# A nanobody against a MarR family regulator

The surface this nanobody covers joins a partly hydrophobic helix face to a pair of strands and the charged loop between them. It belongs to a MarR family transcriptional regulator from Alcaligenaceae. All structures and binding effects here are computed estimates, untested by experiment.

Target sequence: MTTVRNTGKEEHEDILSMTRQVHFSLLRTQDEVLAPLGLTAGQWMPLVLVSAGMASTPAELASLSDIDAGSMTRTLDRLESKSLVCRVRSIEDRRVVNITLTVKGVAVAHRVPHAVGRVLSKHLQGFSQDESTLLCRYLTRMIVNGRDDRQLTNR

Starting nanobody: EVQLVESGGGLVQAGGSLRLSCAASGFTFSNPIAYWYRQAPGKEREWVAAIDSSDNIAYADSVKGRFTISRDNSKNTVYLQMNSLKPEDTAVYYCNVKVITERGEILNYWGQGTQVTVSS

Modelled complex:
């Protein structure tokens, strides 16, 4: 027996499944385009942020990347082992660590935006500018609606 | 105190060459990394080339094969040889030097820039 579902609830269930599928498709495609640069989907953002002058500490990088400090530490360990970044510890305050790019890291970081741009071009193929803008607005509304108000007020 | 002065910019025909210089004074740090950046009107600043104290070199894809970065420690100067210039290379070119001090600080110095204009 197939019951007719409430259209609104059925659409909400489809959206949850669809956003999961899009997320994984974006991750797989990121891995594909970044592999020639020696990066995975989880490793590119710290390089770009440091290159752009937007962040220099692991805490700043974690915050801007929306991942926890432990995950950022492991990512920076991997980037350092690839000779893409260097950690510089402050003598005045040993708790402070600054991240800088090596020459190799600068070159990789500047190639990332073009590679990642192909991920988005593939997934937005056939979208009009208006459609892409509206999609961003809807996703932003979902992100804002999903924020934990206790986390925001407990900062 | 470190000061960076760029020179060598100017107007050149497409296909021509220019050599930019970045002279540093007050430079006493070990392991500096020198960079060239450029910024066209209405565009974001774009990295062009980098060289470190061990002569590791990297280039942006848009200039590879046409531009050569080098340094002369005796003159405390970094160079950018730009060959086969295209109108798309028109920009203000900036010298940037980063050093890590013994205290663990990252010091970041910028020159004032030199205009390069490539006419078609």
């Amino acid at each position: 027996m197939t019951t007719v579902r409430n259209t609104g609830k059925e659409e909400h269930e489809d959206i949850l499944s669809m956003t999961r599928q899009v997320h994984f498709s974006l991750l797989r495609t990121q891995d594909e385009v970044l592999a020639p640069l020696g990066l995975t989907a989880g490793q590119w953002m710290p390089l770009v942020l440091v290159s752009a002058g937007m962040a220099s500490t692991p805490a700043e990088l974690a915050s801007l990347s929306d991942i926890d400090a432990g995950s950022m530490t492991r990512t920076l360990d991997r980037l350092e082992s690839k000779s893409l970044v260097c950690r510089v510890r402050s003598i005045e305050d040993r708790r402070v660590v600054n991240i800088t790019l090596t020459v190799k890291g600068v070159a990789v970081a500047h190639r990332v935006p073009h590679a990642v741009g192909r991920v988005l071009s593939k997934h937005l193929q056939g979208f009009s500018q208006d459609e892409s803008t509206l999609l961003c607005r809807y996703l932003t509304r979902m992100i804002v609606n999903g924020r934990d108000d206790r986390q925001l007020t407990n900062r | 105190e470190v000061q960076l002065v760029e020179s060598g910019g100017g107007l050149v025909q497409a296909g021509g060459s220019l050599r930019l210089s970045c002279a540093a004074s007050g430079f006493t740090f070990s392991n500096p990394i020198a960079y060239w950046y450029r910024q066209a009107p209405g565009k974001e600043r774009e990295w062009v080339a980098a060289i470190d104290s061990s002569d590791n070199i990297a280039y942006a894809d848009s200039v590879k094969g046409r531009f050569t970065i080098s340094r002369d420690n005796s003159k405390n100067t970094v160079y950018l040889q730009m060959n086969s210039l295209k109108p798309e290379d028109t920009a203000v070119y900036y010298c940037n030097v980063k050093v890590i001090t013994e205290r663990g600080e990252i010091l970041n110095y910028w020159g004032q820039g030199t205009q390069v204009t490539v006419s078609s």

Numbering is sequential along each chain and follows no antibody scheme. Residues belong to the binder unless marked as the target's.

At the start, Y35, W47, A50 and D52 lie against target helix residues V103, V106, A107 and H110, while D61 forms a salt bridge with target R111. In CDR3, I100 and I106 rest on the strands, and R103 pairs with target E92.

## CDR3 and the target's strands

What happens with N31->D, G104->R and I106->V? Computed binding goes down, and the variant cannot be placed reliably. I106 rests on target N98 and T100 in the starting design, so the shorter valine may cover them less well.

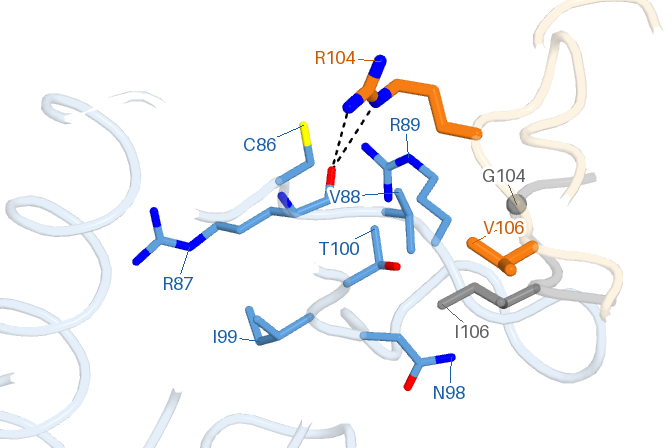
G104->R and I106->V near target V88, R89, N98 and T100, with old side chains gray, new ones orange and target residues blue. Each close-up shows one of several predicted models, with close polar atoms joined by dashes; the text goes by what most predictions agree on, which may be fewer bonds.

How do A58->W, E102->P and G104->N fare? They underperform badly in silico, with no dependable binding mode. All three original residues only graze the target. Tryptophan may crowd the helix, or proline and the loss of glycine may distort CDR3.

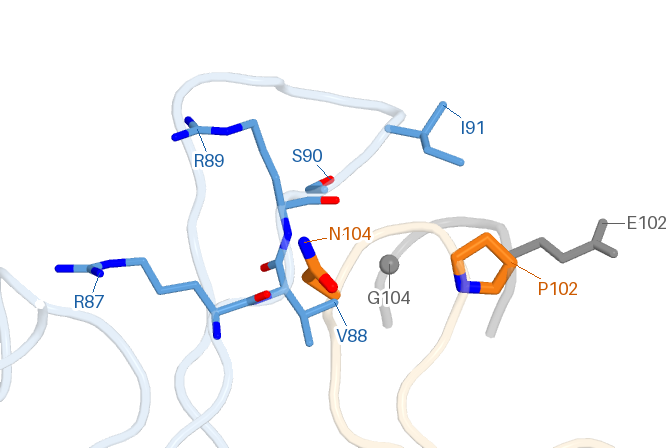
G104->N and E102->P, laid onto the earlier pose, beside target R89, S90 and I91.

What about A50->T, I100->V and G104->N? Computed binding falls steeply, leaving the position uncertain. A50 normally meets target V103 and I100 meets target V88, so two hydrophobic contacts may be disturbed at once.

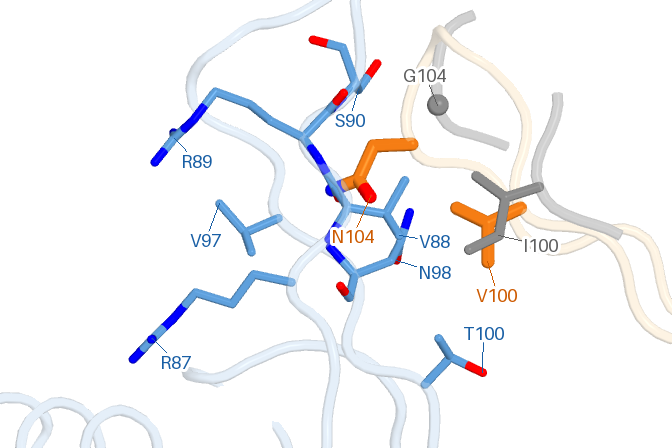
G104->N and I100->V, laid onto the earlier pose, near target V88 and N98.

Where do E102->Q, R103->I and I106->V lead? Far below the starting design in silico, with no settled complex. R103 had a backbone hydrogen bond to target I91 and a salt bridge to target E92, and isoleucine cannot supply that charge.

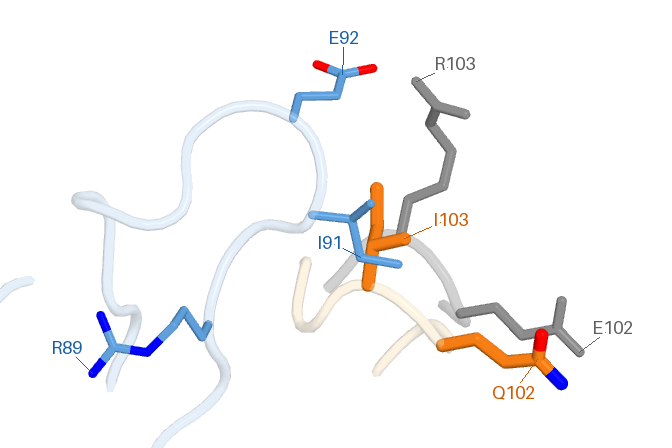
R103->I and E102->Q, laid onto the earlier pose, by target I91 and E92.

And N31->D, S54->K and G104->R? Computed binding goes up, making this variant the current lead. Where glycine only brushed the strand, R104 hydrogen-bonds to the backbone of target R87 and R89. The binder shifts, losing the R103 bond to target I91 and the Y35 contact with target V106. Positions 31 and 54 make no steady contact. The first variant shared two of these edits, so keeping I106, adding K54, or both may matter.

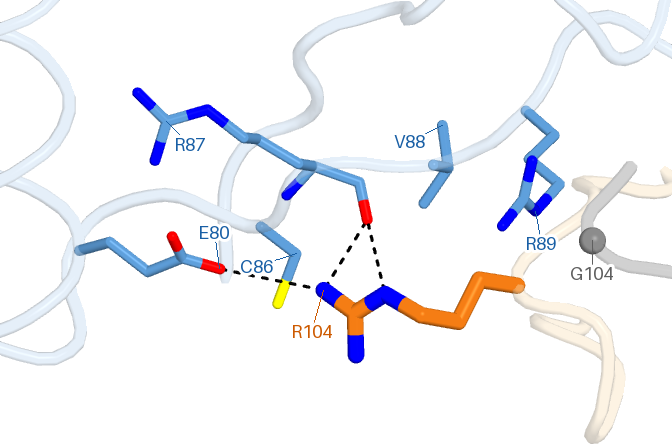
G104->R beside target R87, V88 and R89, with the old binder laid onto the new pose.

What follows from P32->F and L107->M? The pair outperforms in silico and is carried forward. Local contacts do not explain why: position 32 stays off the target, and methionine meets target I91 as leucine did. Elsewhere, Y35 regains target V106 and bonds to the backbone of target L101, while N56 reaches target V103.

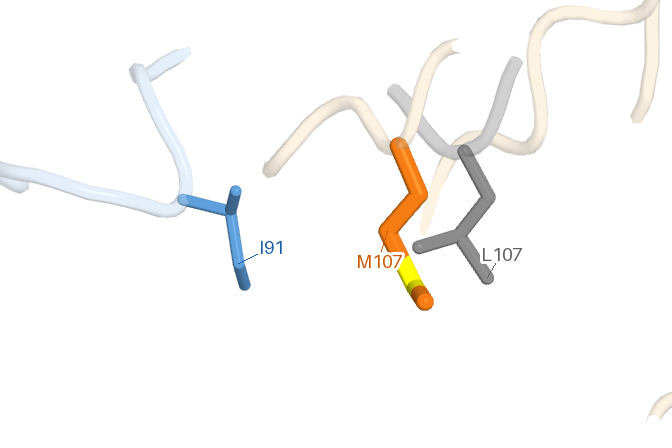
L107->M next to target I91.

## CDR1, CDR2 and the helix face

How does the current lead take Y35->H, D52->S and I57->V? Computed binding drops sharply, and no reliable arrangement emerges. The smaller residues may give up the hold of Y35 on target L101 and V106, and of D52 on target V103.

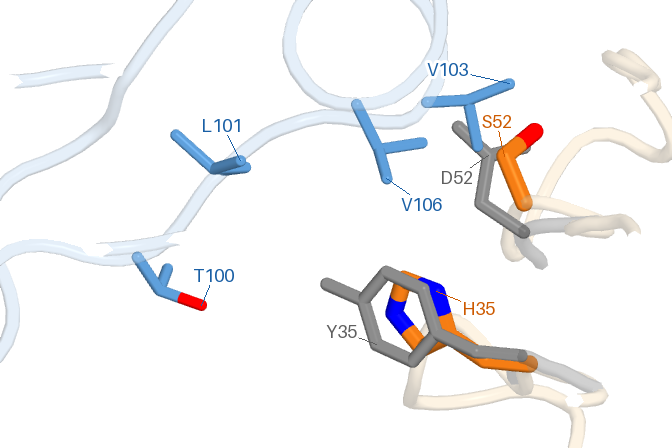
Y35->H and D52->S, laid onto the earlier pose, near target L101, V103 and V106.

What if the edits are I51->N, N56->L and A58->L? The variant heavily underperforms in silico and cannot be positioned with confidence. All three sites border target V103. The leucines may crowd it, or asparagine at the usually inward-facing position 51 may unsettle CDR2.

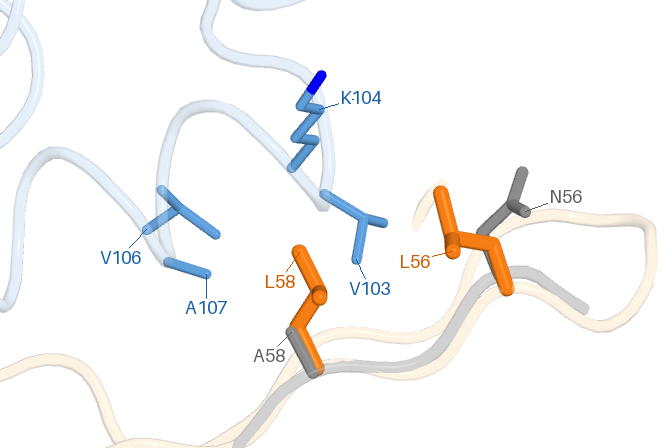
N56->L and A58->L, laid onto the earlier pose, facing target V103 and A107.

What do Y35->Q, N56->S and I57->V bring? Computed binding rises, and all three join the current lead. Q35 keeps target V106 but loses the bond to target L101, while S56 still meets target V103. The binder shifts so that I33 reaches target T102 and Y37 both touches and hydrogen-bonds to target H110, although A50, A60 and D61 lose helix contacts. Removing the ring at 35 may permit this seating. I57->V, seen before, is evidently tolerable in this company.

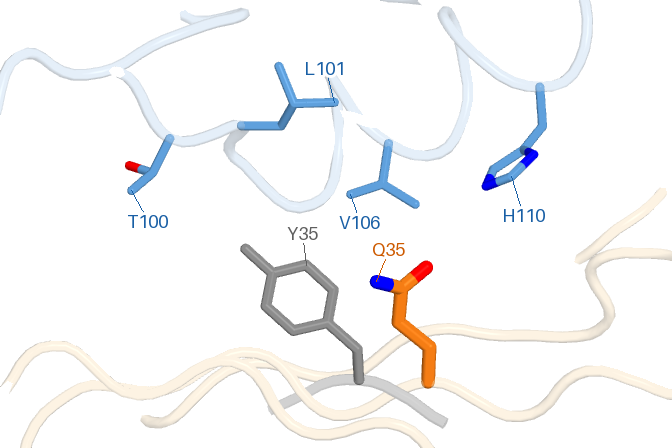
Y35->Q among target L101, V106 and H110.

## The charged loop and its neighbors

What comes of F32->Y, K98->T and R104->G? Computed binding is about level, so the current lead stays. Position 32 remains out of contact and position 98 marginal. Glycine gives up the packing R104 now makes on target V88 and I91, but R103 recovers its backbone bond to target I91, perhaps compensating.

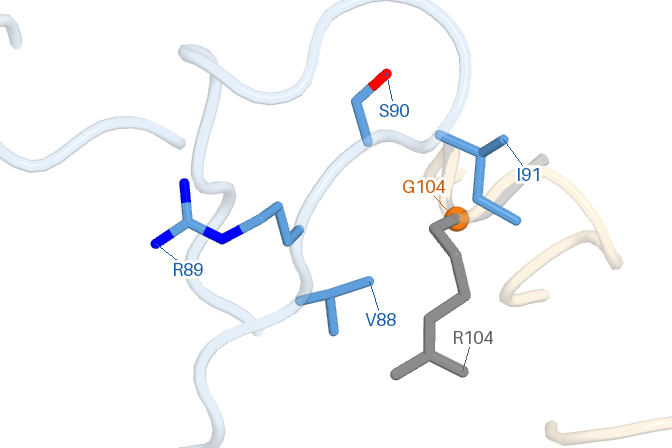
R104->G alongside target V88, R89, S90 and I91.

How about Y59->W with R103->M? This pair underperforms by a wide margin in silico. Position 59 keeps its backbone hydrogen bond to target R111, but neutral methionine loses the salt bridge to target E92. That is a plausible cause, though Y37 also leaves target H110 and S56 leaves target V103.

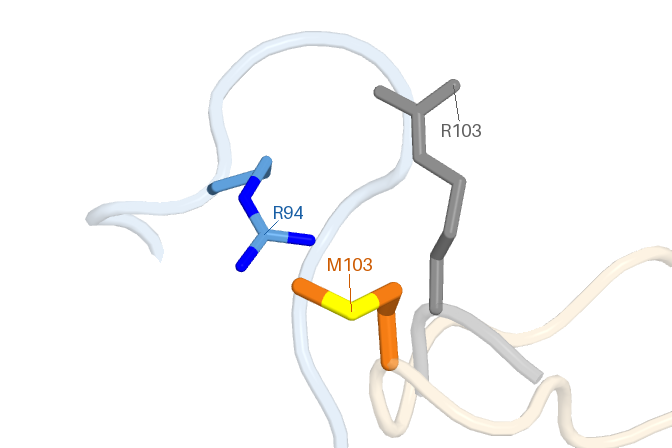
R103->M near target R94, with the old binder laid onto the new pose.

## Where strand meets helix

What is the effect of I33->L, A58->Q and I106->M? Computed binding goes far down. Position 33 trades target T102 for target V103, and Q58 settles on the helix while S56 loses its contact there. M106 no longer packs against target N98 and T100, suggesting that branched isoleucine fits this strand better.

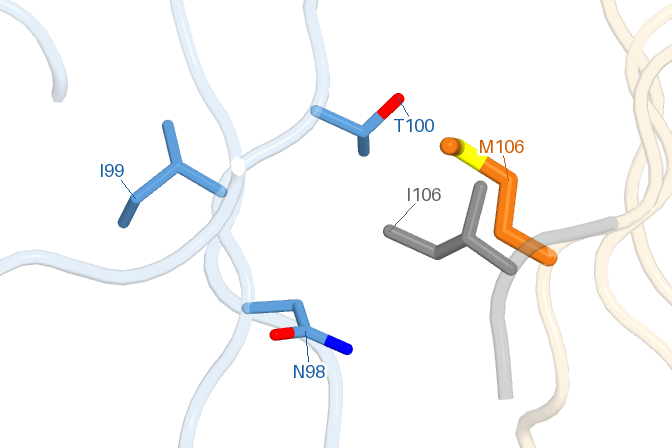
I106->M over target N98, I99 and T100.

And with I33->N, S56->T and R103->W? The loss in computed binding is large, and the placement is unreliable. Asparagine replaces the hydrocarbon that lay against target T102 with a polar group, and tryptophan cannot form a salt bridge with target E92. Either could contribute.

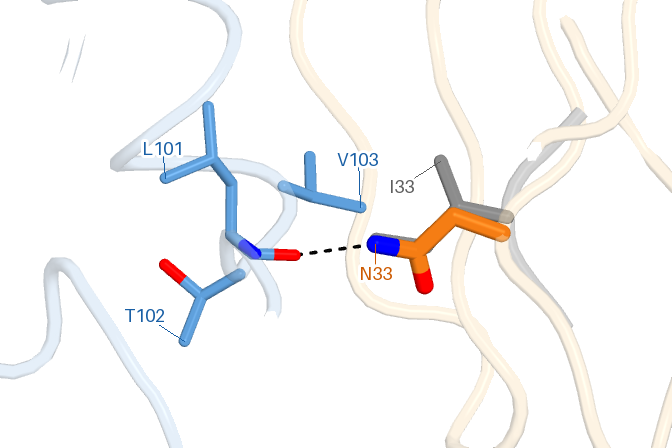
I33->N beside target L101, T102 and V103.

How do I33->L, K98->R and N108->R compare? They outperform the current lead in silico and are kept. L33 extends from target T102 to target V103 and V106. Where lysine only skimmed the surface, the longer R98 lies on target T100 and hydrogen-bonds to the backbone of target L101. R108 just reaches target V50. Fuller coverage of this junction probably helps, though no edit is isolated.

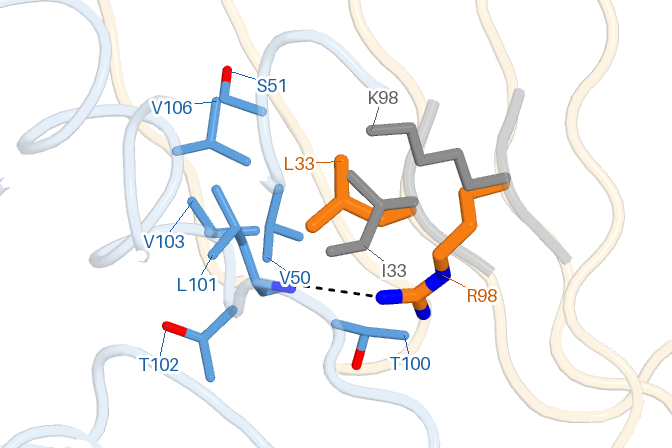
I33->L and K98->R with target T100, L101, T102, V103 and V106.

What happens under L33->I, R104->G and R108->N? Computed binding declines. I33 keeps the three partners leucine had, but G104 exchanges packing on target V88 and I91 for a backbone bond to target N98. N108 has no steady contact, and R98 slips off target T100. The lost packing may outweigh the added hydrogen bonding.

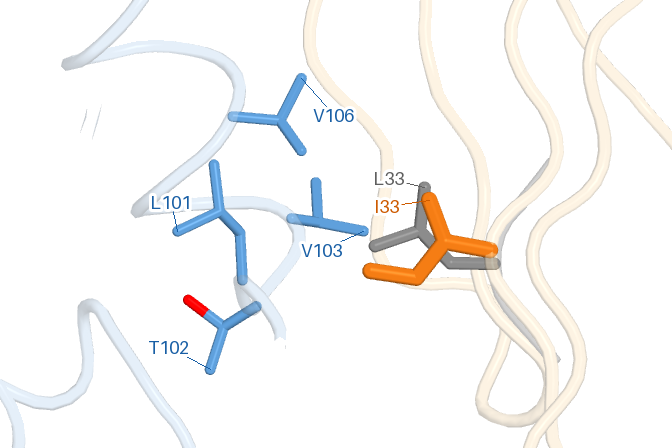
L33->I against target T102, V103 and V106.

## Around the target's V103

Where do S56->H, A58->Y and R108->I leave the design? Far behind the current lead in silico, without a trustworthy placement. S56 and A58 are small residues facing target V103, and there may be no room for rings.

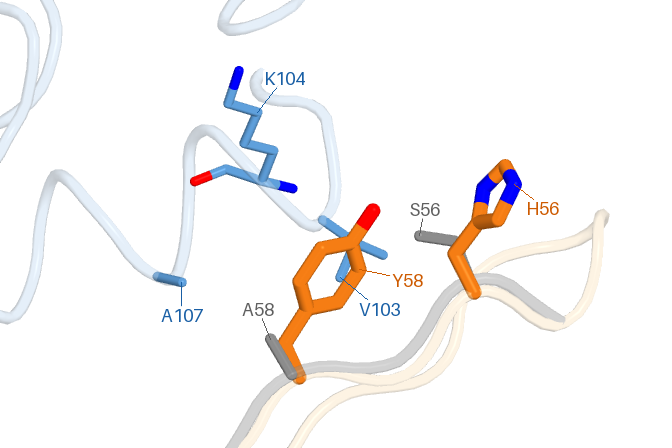
A58->Y and S56->H, laid onto the earlier pose, by target V103, K104 and A107.

What of D52->F, Y59->A and I106->L? Computed binding plunges, and the geometry is uncertain. Phenylalanine may be too bulky where D52 meets target V103, and leucine may fit target V88, N98 and T100 less well than I106 does.

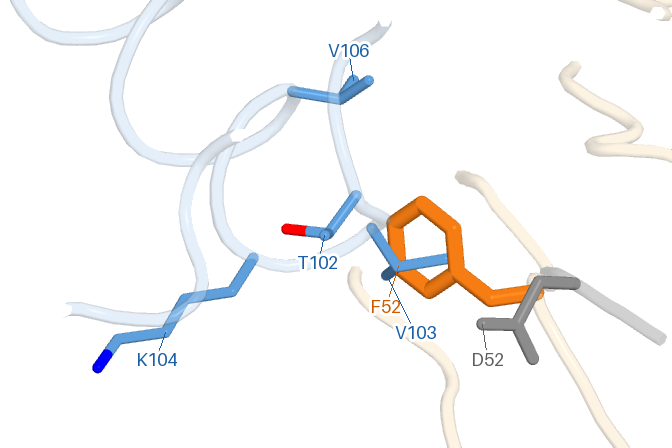
D52->F, laid onto the earlier pose, near target T102 and V103.

How do L33->R, S56->T and Y59->G perform? The variant underperforms in silico. R33 keeps target V103 and V106, and trades packing on target T102 for a bond to the backbone of target L101. T56 still meets target V103. G59 loses the backbone bond to target R111, possibly because glycine loosens that segment.

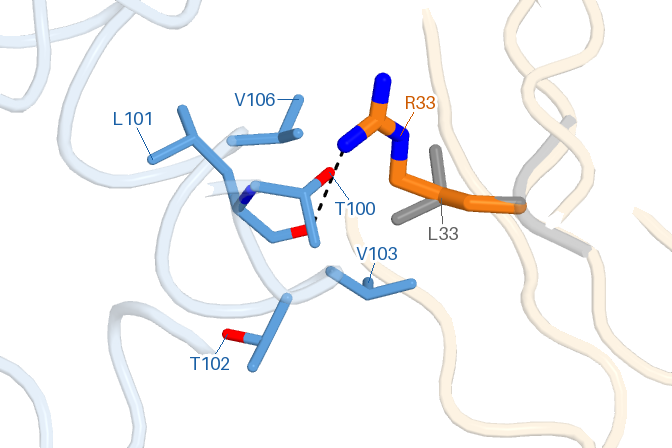
L33->R amid target L101, T102, V103 and V106.

## The interface as a whole

The best design is the variant that added I33->L, K98->R and N108->R. It also carries N31->D, P32->F, Y35->Q, S54->K, N56->S, I57->V, G104->R and L107->M. It far outperforms the start in silico, with a confidently predicted interface.

Final nanobody: EVQLVESGGGLVQAGGSLRLSCAASGFTFSDFLAQWYRQAPGKEREWVAAIDSKDSVAYADSVKGRFTISRDNSKNTVYLQMNSLKPEDTAVYYCNVRVITERREIMRYWGQGTQVTVSS

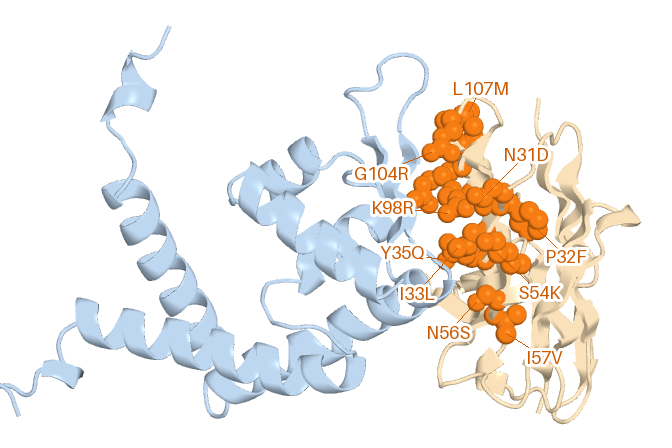
The final complex, with the target pale blue, the binder pale orange and side chains that differ from the start as orange spheres.

On the helix, the predictions favor hydrophobic cover from L33 and W47, with Q35 against target V106 and Y37 bonding to target H110. Compact residues at 52, 56 and 58 suit the space around target V103, while acidic D61 and the backbone of Y59 hold target R111.

On the strands, they favor branched I100 and I106 over target V88, N98 and T100, and a long hydrogen-bond donor at 98 to reach the backbone of target L101. In the loop, target E92 calls for a positive charge at 103. Arginine at 104 adds packing, though one glycine variant holds level.

The predictions discourage bulky residues at 52, 56 and 58, removing the charge at 103, and replacing I106. Each trend comes from combined edits, so the share of any single residue remains an inference.